# A nanobody against the helix and loop surface of Dps

The binder covers a patch of the Bacteroidota DNA-binding protein Dps made of two helical stretches and neighbouring loops. It is a nanobody, and it meets this patch with CDR2 and CDR3.

Target: MIMETKEKTFVRLGFNQKDTSELIGQINLLISSYHVHYQKLRNFHWNVTGKDFFDLHEKFEELYDFSKVNIDDLAERVRVFGARPTATLHEYLAASKIAEPEGIPGPDDMVDQILTDFEILLSQMINVLETANDLGDVSTIDLVNSMVKQTEKYYWMFTSWLEEK

Starting binder: DVQLVESGGGSVQAGGSLRLSCAASGRTLSDLTIAWFRQAPGKEREFVVAIMASTYVTSYADSVKGRFTISVDNAKDTVYLQMNSLKPEDTAVYYCAANLKGSFPEEDFDYWGLGTQVTVSS

The predicted pose of the binder on its target:
Amino acid sequence: MIMETKEKTFVRLGFNQKDTSELIGQINLLISSYHVHYQKLRNFHWNVTGKDFFDLHEKFEELYDFSKVNIDDLAERVRVFGARPTATLHEYLAASKIAEPEGIPGPDDMVDQILTDFEILLSQMINVLETANDLGDVSTIDLVNSMVKQTEKYYWMFTSWLEEK
Amino acid sequence: DVQLVESGGGSVQAGGSLRLSCAASGRTLSDLTIAWFRQAPGKEREFVVAIMASTYVTSYADSVKGRFTISVDNAKDTVYLQMNSLKPEDTAVYYCAANLKGSFPEEDFDYWGLGTQVTVSS
């Protein structure tokens, strides 16, 4: 006969710790990729040159401001589950699926890299949404859906920028 | 100061399942990044899966995605590897390894177990 042990985790949120570990890991992967993306946007904001300077300088800043808000919201969601968000530069580089830029990219290459980053972020957001849906975690679904819509809008905008004739 | 002891290896027929365990001592599991590596005879050791125990971030080799699942029990300082749909090419000695750096590359793993044999017959 096995004696039952009472759990003292965040069960009162309708979850047990075992059921949420995959979701937490996926959110932390997303946080980590977002940090590399965030720093890339700051790099590009500081270093973009050429005839498109004012447009790109402004838009890269808008994006890293949004990225900062999204990172904070995701990290605090991890804390709501009683878990630890990835929180060091070493952890971000180890876990991120987004690569740091190499060398000094020109403006078209900067935008191409940001579009690739959006594809990676969207893929990770979809994975979070799927796991959150399986758990009935409507709050995570709501949070991440807003990030999906934001990212898709900027994807269209930057794709439009690249389609110059 | 970190010690790792693998268990759960054995022989199964193709399509079967095994569950490996890695018990950590000397430090709490939540301080560690834990990985499984494997080495078949005459081959280089290869990465299988890793988890950062406090954040649950995981990384799987493509060859095992969908078949293997890593999990942690921080209360027991133990990491588990559930291996399903096993194939003869999964035959290897499986090593549990750990680091305190939050890192996935093999060269950053400072602590290694002695390994456990997994044999999958056709």
């Amino acid at each position: 006969m096995i004696m039952e042990t009472k759990e003292k985790t965040f069960v009162r949120l309708g979850f047990n710790q075992k059921d949420t570990s995959e979701l937490i890991g996926q959110i932390n992967l997303l946080i980590s990729s977002y940090h590399v993306h965030y720093q890339k946007l700051r790099n590009f904001h500081w270093n973009v040159t050429g005839k498109d300077f004012f447009d790109l300088h402004e838009k890269f800043e808008e994006l890293y401001d949004f990225s900062k808000v999204n990172i904070d919201d995701l990290a605090e969601r991890v804390r709501v589950f009683g878990a630890r968000p990835t929180a060091t530069l070493h952890e971000y580089l180890a876990a991120s699926k987004i690569a740091e830029p190499e060398g000094i990219p020109g403006p078209d290459d900067m935008v191409d890299q940001i579009l690739t980053d959006f594809e990676i972020l969207l893929s990770q957001m979809i994975n979070v949404l799927e796991t959150a849906n399986d758990l009935g975690d409507v709050s995570t679904i709501d949070l991440v859906n807003s990030m999906v819509k934001q990212t898709e809008k900027y994807y269209w905008m930057f794709t439009s920028w690249l389609e110059e004739k | 100061d970190v010690q790792l002891v693998e268990s759960g290896g054995g022989s199964v027929q193709a399509g079967g399942s095994l569950r490996l365990s890695c018990a950590a001592s000397g430090r709490t599991l939540s301080d560690l990044t834990i990985a499984w590596f494997r080495q078949a005879p005459g081959k280089e050791r290869e990465f299988v899966v890793a988890i950062m125990a406090s954040t649950y971030v995981t990384s799987y080799a493509d060859s095992v995605k969908g078949r293997f699942t890593i999990s942690v029990d921080n209360a027991k300082d133990t990491v588990y590897l559930q291996m399903n749909s096993l194939k003869p090419e999964d035959t290897a000695v499986y090593y549990c390894a750990a680091n305190l750096k939050g890192s996935f590359p093999e060269e950053d793993f400072d602590y290694w177990g002695l390994g456990t044999q997994v044999t999958v017959s056709s």

Numbering runs sequentially along each chain, without an antibody scheme. All structures and binding changes here are computed, not measured.

One target helix presents Ser21, Ile24, Asn28 and Leu29, and the other His90, Glu91, Ala94 and Ala95. Arg84, Pro85, Thr86 and Lys97 lie in loops. Each step mutates the best design so far, the parent.

## The CDR loops along the target helices

Step 1 makes G102N and F104L in CDR3, and computationally the variant binds comparably to the parent. Asn102 adds a backbone hydrogen bond to target His90 and rests against Glu91, while Leu104 only grazes the Ala94 that Phe104 covered. A gain and a loss may cancel. The parent stays.

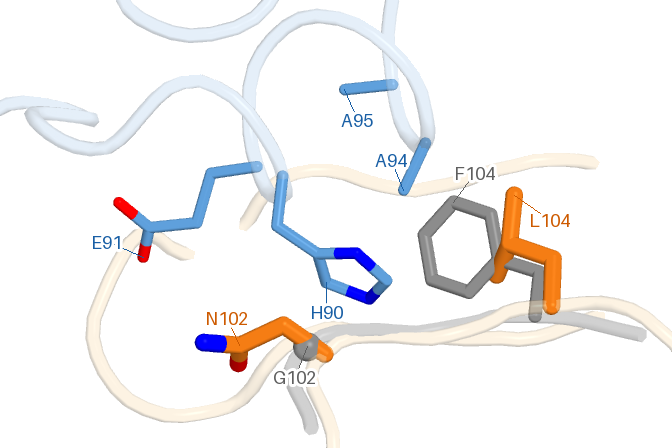
G102N and F104L near target His90, Glu91 and Ala94, with old side chains gray, new ones orange and target residues blue. Dashes in these pictures mark polar contacts in a single prediction; the text goes by what most predictions agree on, which may be fewer bonds.

With M52L and S59Q in CDR2, step 2, the predicted hold on the target loosens. Met52 had only brushed target Glu91, Ala94 and Ala95, and Ser59 the nearby Lys97. The variant cannot be placed reliably, so there are no new contacts to explain the loss, and we drop both mutations.

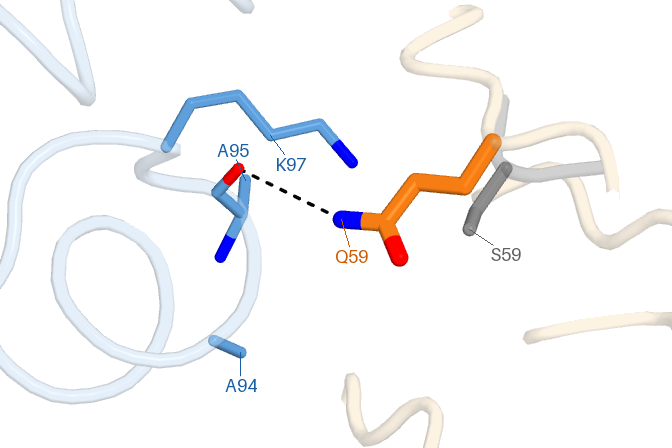
S59Q beside target Ala94, Ala95 and Lys97.

Step 3 alters the binder by V57K and S103Y, and its modelled grip is much weakened. Val57 in CDR2 sat against target Asn28, while Ser103 in CDR3 skimmed His90 and Ala94. No dependable pose emerges. Either larger side chain could crowd the helices, and neither is kept.

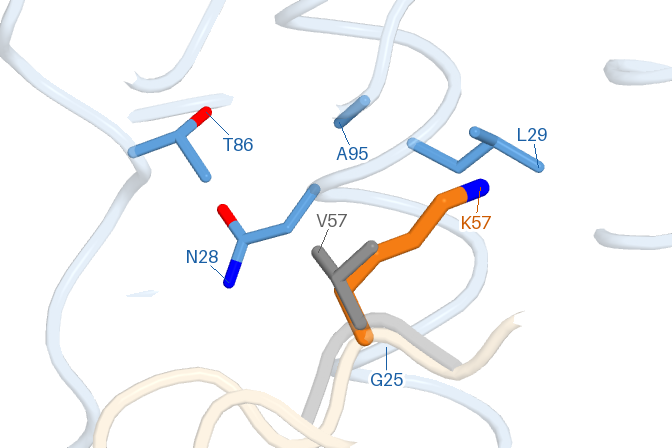
V57K, laid onto the parent's pose, among target Gly25, Asn28, Leu29 and Ala95.

## Around target Glu91

Step 4 combines T55Y and G102R, which I'd call a winner for predicted binding. In CDR2, Tyr55 keeps the threonine's backbone hydrogen bond to target Asn28 and its packing against Asn28 and Thr86. It also reaches Arg84, Pro85 and Glu91, hydrogen bonding to the last. In CDR3, where glycine made only glancing contact, Arg102 forms a salt bridge with Glu91 and a backbone hydrogen bond to His90. Both loops now engage the same carboxylate, and either mutation could account for the gain. This becomes the parent.

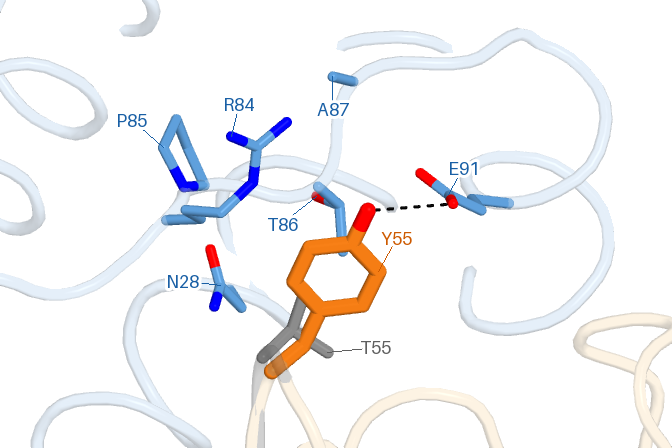
T55Y with target Asn28, the Arg84 to Ala87 loop and Glu91.

The bottom line on step 5, K101Y with R102V, is far poorer predicted binding. Both positions keep their backbone hydrogen bonds to target His90, and Val102 still lies against Glu91, but the salt bridge is gone. That lost charge pair is the likeliest cause, though Lys101 changes too. We keep the parent.

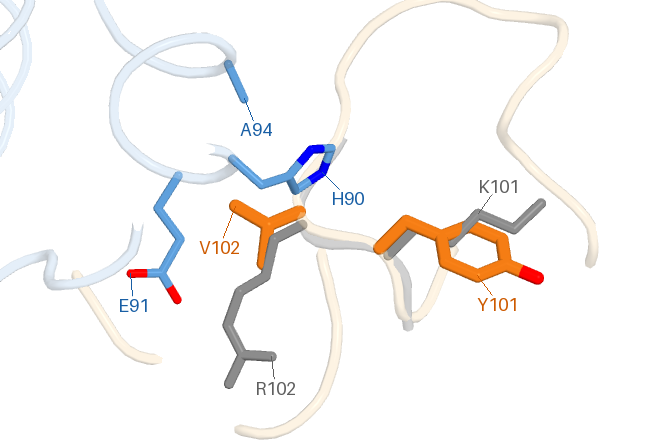
R102V and K101Y beside target His90, Glu91 and Ala94.

## The alanine patch and the Arg84 loop

What M52Q and F104S do in step 6 is sharply reduce computed binding. Met52 bordered target Ala94 and Ala95, and Phe104 covered Ala94. The variant has no trustworthy pose, but polar replacements would plausibly suit these methyl groups poorly. Both are discarded.

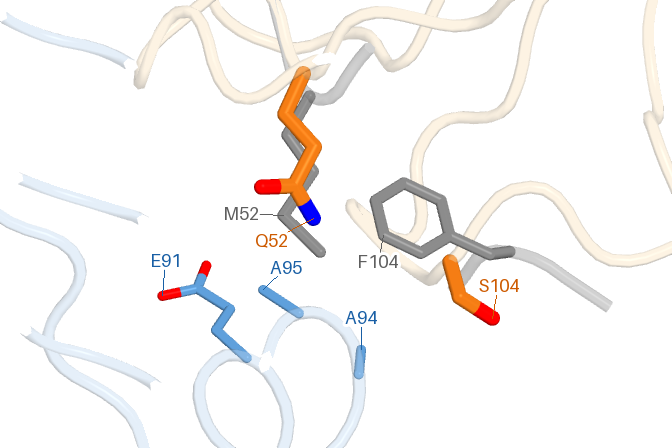
F104S and M52Q near target Glu91, Ala94 and Ala95.

In step 7, the binder carrying M52I and Y55V computes as far weaker than the parent. Its placement is uncertain. Valine has neither the reach to span the target's Arg84 loop as Tyr55 did nor a hydroxyl for Glu91, though the branched Ile52 may share the blame. The parent stands.

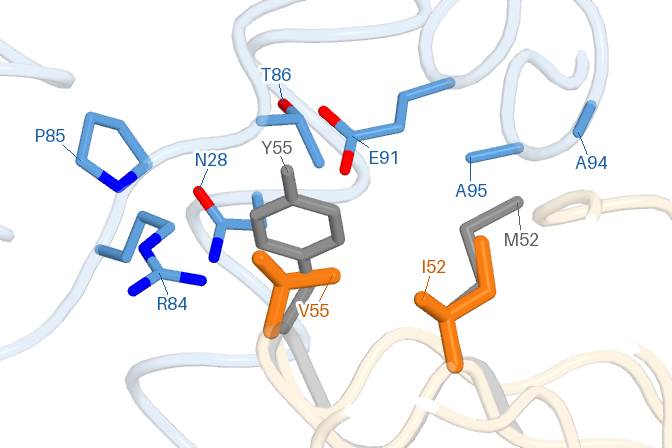
Y55V and M52I with target Asn28, Arg84, Pro85, Thr86, Glu91 and Ala94.

With M52F alone, step 8, the modelled hold loosens. Phe52 settles against target Ala94, which methionine only brushed, so the contacts don't explain the loss. Perhaps a flexible chain fits here better than a rigid ring. Met52 stays.

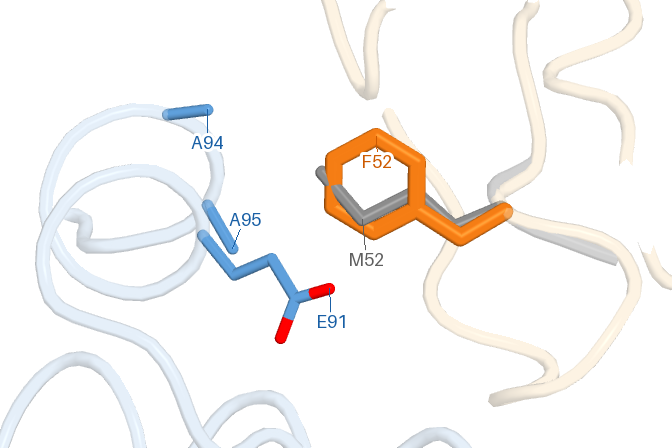
M52F facing target Glu91, Ala94 and Ala95.

Step 9 changes the binder by Y55N, and its predicted grip falls away badly, leaving no reliable pose. This single mutation shows that the parent depends on Tyr55. Asparagine can hydrogen bond, but is probably too short to lie along target Arg84, Pro85 and Thr86 and still reach Glu91. We retain the tyrosine.

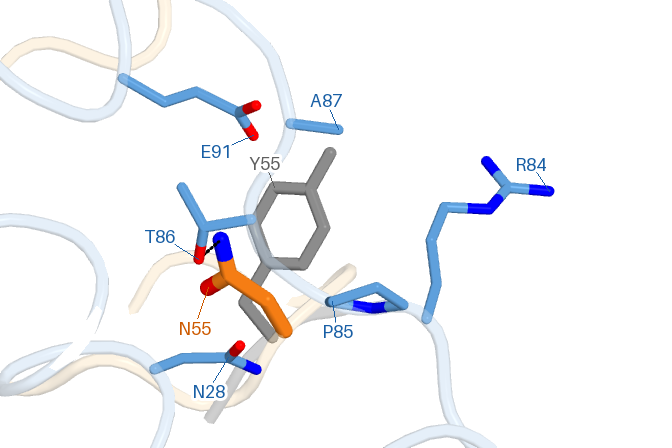
Y55N beside target Asn28, Arg84, Pro85, Thr86 and Glu91.

## CDR3 and the rim of the site

Step 10 is P105E in CDR3, which I'd call neutral for predicted binding. Neither proline nor glutamate makes steady contact with the target, consistent with so little change. Pro105 remains in the parent.

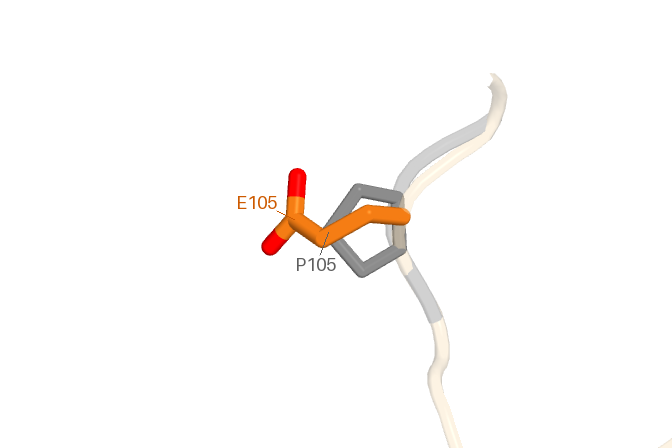
P105E, with no target residue close enough to be drawn.

For step 11, K101S with R102H, the bottom line is poorer computed binding. Ser101 keeps the backbone hydrogen bond to target His90. His102 loses both the arginine's bond to His90 and its salt bridge to Glu91, and now only skims the helix. Met52 picks up contact with Ala95, apparently too little to compensate. Position 102 is again the suspect, and we keep neither mutation.

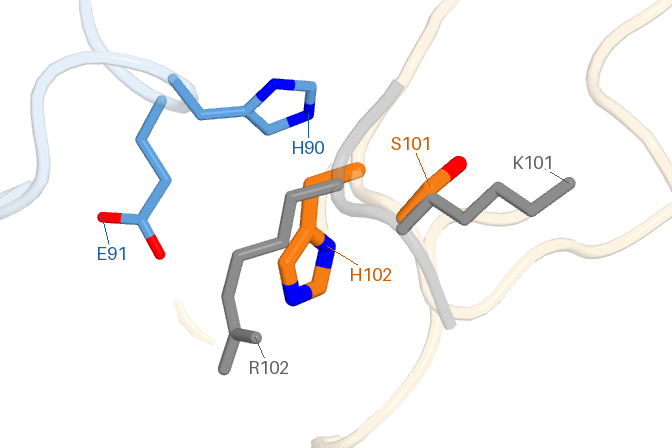
R102H and K101S beside target His90 and Glu91.

What S54D and F104Y do in step 12 is boost predicted binding. Ser54 in CDR2 hydrogen bonded to target Arg84 at the start, but has no steady contact in this parent. Asp54 forms a salt bridge with that arginine. Tyr104 covers Ala94 as phenylalanine did, and Val57 gains contact with target Leu29. The new charge pair is an attractive explanation, although the mutations are not tested separately. Both are carried forward.

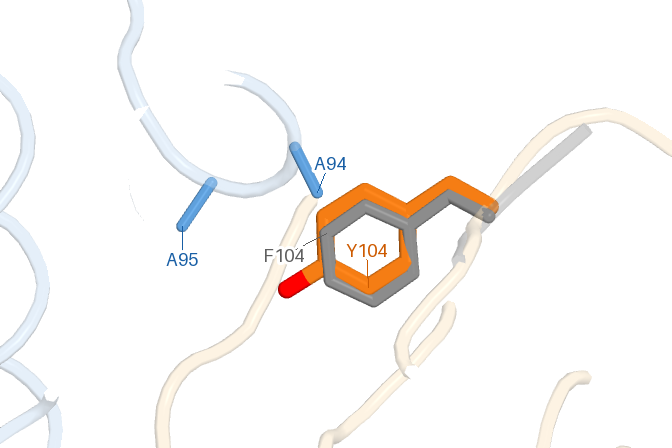
F104Y next to target Ala94 and Ala95.

In step 13, the binder carrying S59R is computed to bind less well than the parent. Ser59 by now hydrogen bonds to target Lys97. Arg59 instead bonds to the backbone of Ala94 and Ala95, but brings its positive charge close to that lysine. Repulsion and the lost serine bond probably outweigh the new contacts, so Ser59 stays.

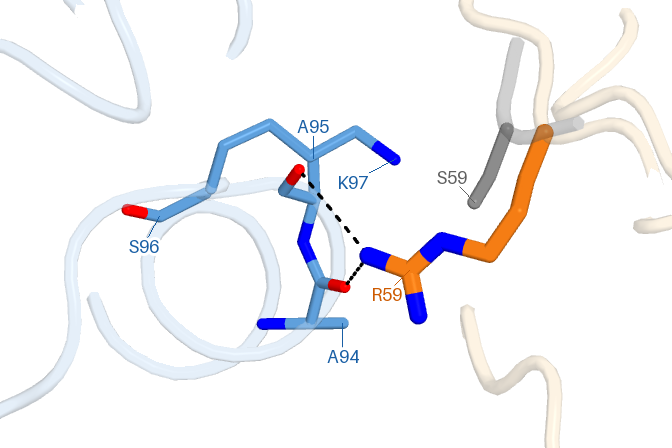
S59R beside target Ala94, Ala95, Ser96 and Lys97.

## Glu91 and the loops around it

With Y55D and R102K, step 14, the predicted hold loosens drastically. Both original residues engaged target Glu91, and the variant finds no convincing pose. Lysine preserves the charge at 102, whereas aspartate removes the ring at 55 and could put a negative charge near Glu91. I suspect the aspartate more. The parent is unchanged.

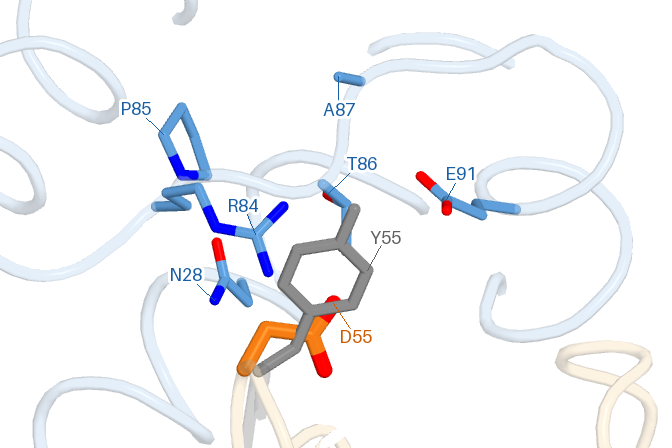
Y55D, laid onto the parent's pose, with target Asn28, Arg84, Pro85, Thr86 and Glu91.

Step 15 alters the binder by P105E again, now with Asp54 and Tyr104 present, and its modelled grip tightens. Position 105 still has no steady contact with the target, so the contacts offer no explanation. An indirect effect on CDR3 beside Tyr104 is possible, but the same mutation was neutral in step 10, so I wouldn't generalize. Glu105 joins the parent.

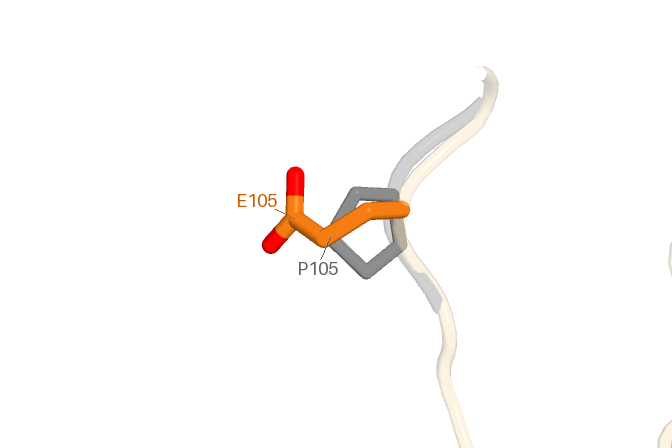
P105E, with no target residue near enough to show.

Step 16 pairs Y55T with R102K, and I'd call it a loser for predicted binding. Lys102 keeps the salt bridge to target Glu91 and the backbone bond to His90, though it no longer nestles against His90. Thr55 keeps its backbone bond to Asn28 and lies against Asn28, Arg84 and Thr86, but gives up Pro85 and Glu91. Binder Asp54 now sits near the like-charged Glu91, and Ser59 loses its bond to Lys97. Evidently the salt bridge at 102 is not enough to preserve the parent's predicted binding, and we keep the parent.

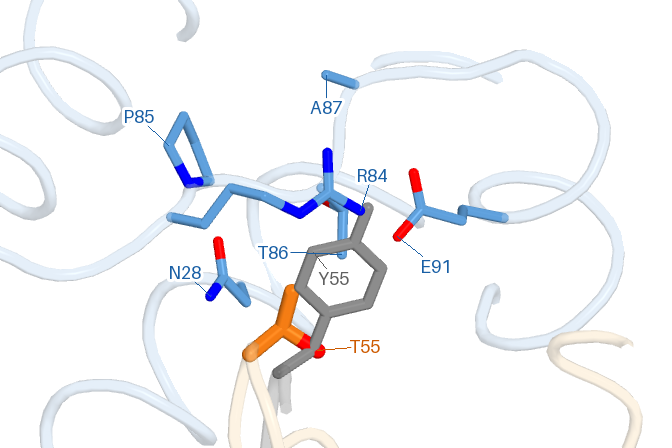
Y55T with target Asn28, Arg84, Pro85, Thr86 and Glu91.

## What this surface asks of a binder

The best design comes from step 15 and carries S54D, T55Y, G102R, F104Y and P105E. It is predicted to bind far better than the start, with a confidently modelled interface.

Final binder: DVQLVESGGGSVQAGGSLRLSCAASGRTLSDLTIAWFRQAPGKEREFVVAIMADYYVTSYADSVKGRFTISVDNAKDTVYLQMNSLKPEDTAVYYCAANLKRSYEEEDFDYWGLGTQVTVSS

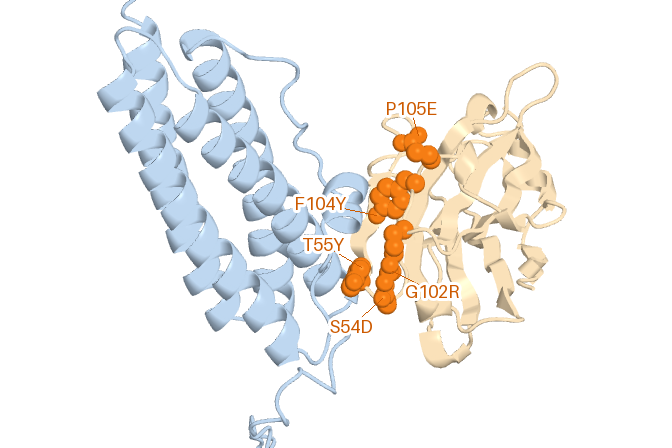
The final complex, with the target pale blue, the binder pale orange and side chains that differ from the start as orange spheres.

The predictions favor engaging target Glu91 from both CDRs. The clearest requirement is tyrosine at binder position 55, lying along Arg84, Pro85 and Thr86 while hydrogen bonding to Glu91. At 102 they favor a long, positive side chain, arginine in the best design, despite its nearness to target Arg84. An aspartate at 54 pairs with Arg84. The evidence for 54 and 102 comes only from paired mutations.

Around this core, the favored design has an aromatic ring at 104 over target Ala94, Val57 against Asn28, Leu29 and Ala95, and a small hydrogen-bonding serine at 59 for Lys97. Tyr56, against Ser21 and Ile24, is never varied. Positions 101 and 102 hold His90 through backbone hydrogen bonds, and Glu105 helps only in the later background.

The predictions argue against shorter side chains at 55, losing the charge at 102 and placing a positive residue beside target Lys97. They also favor leaving Met52 alone, since every variant replacing it fares worse, however light its contacts look.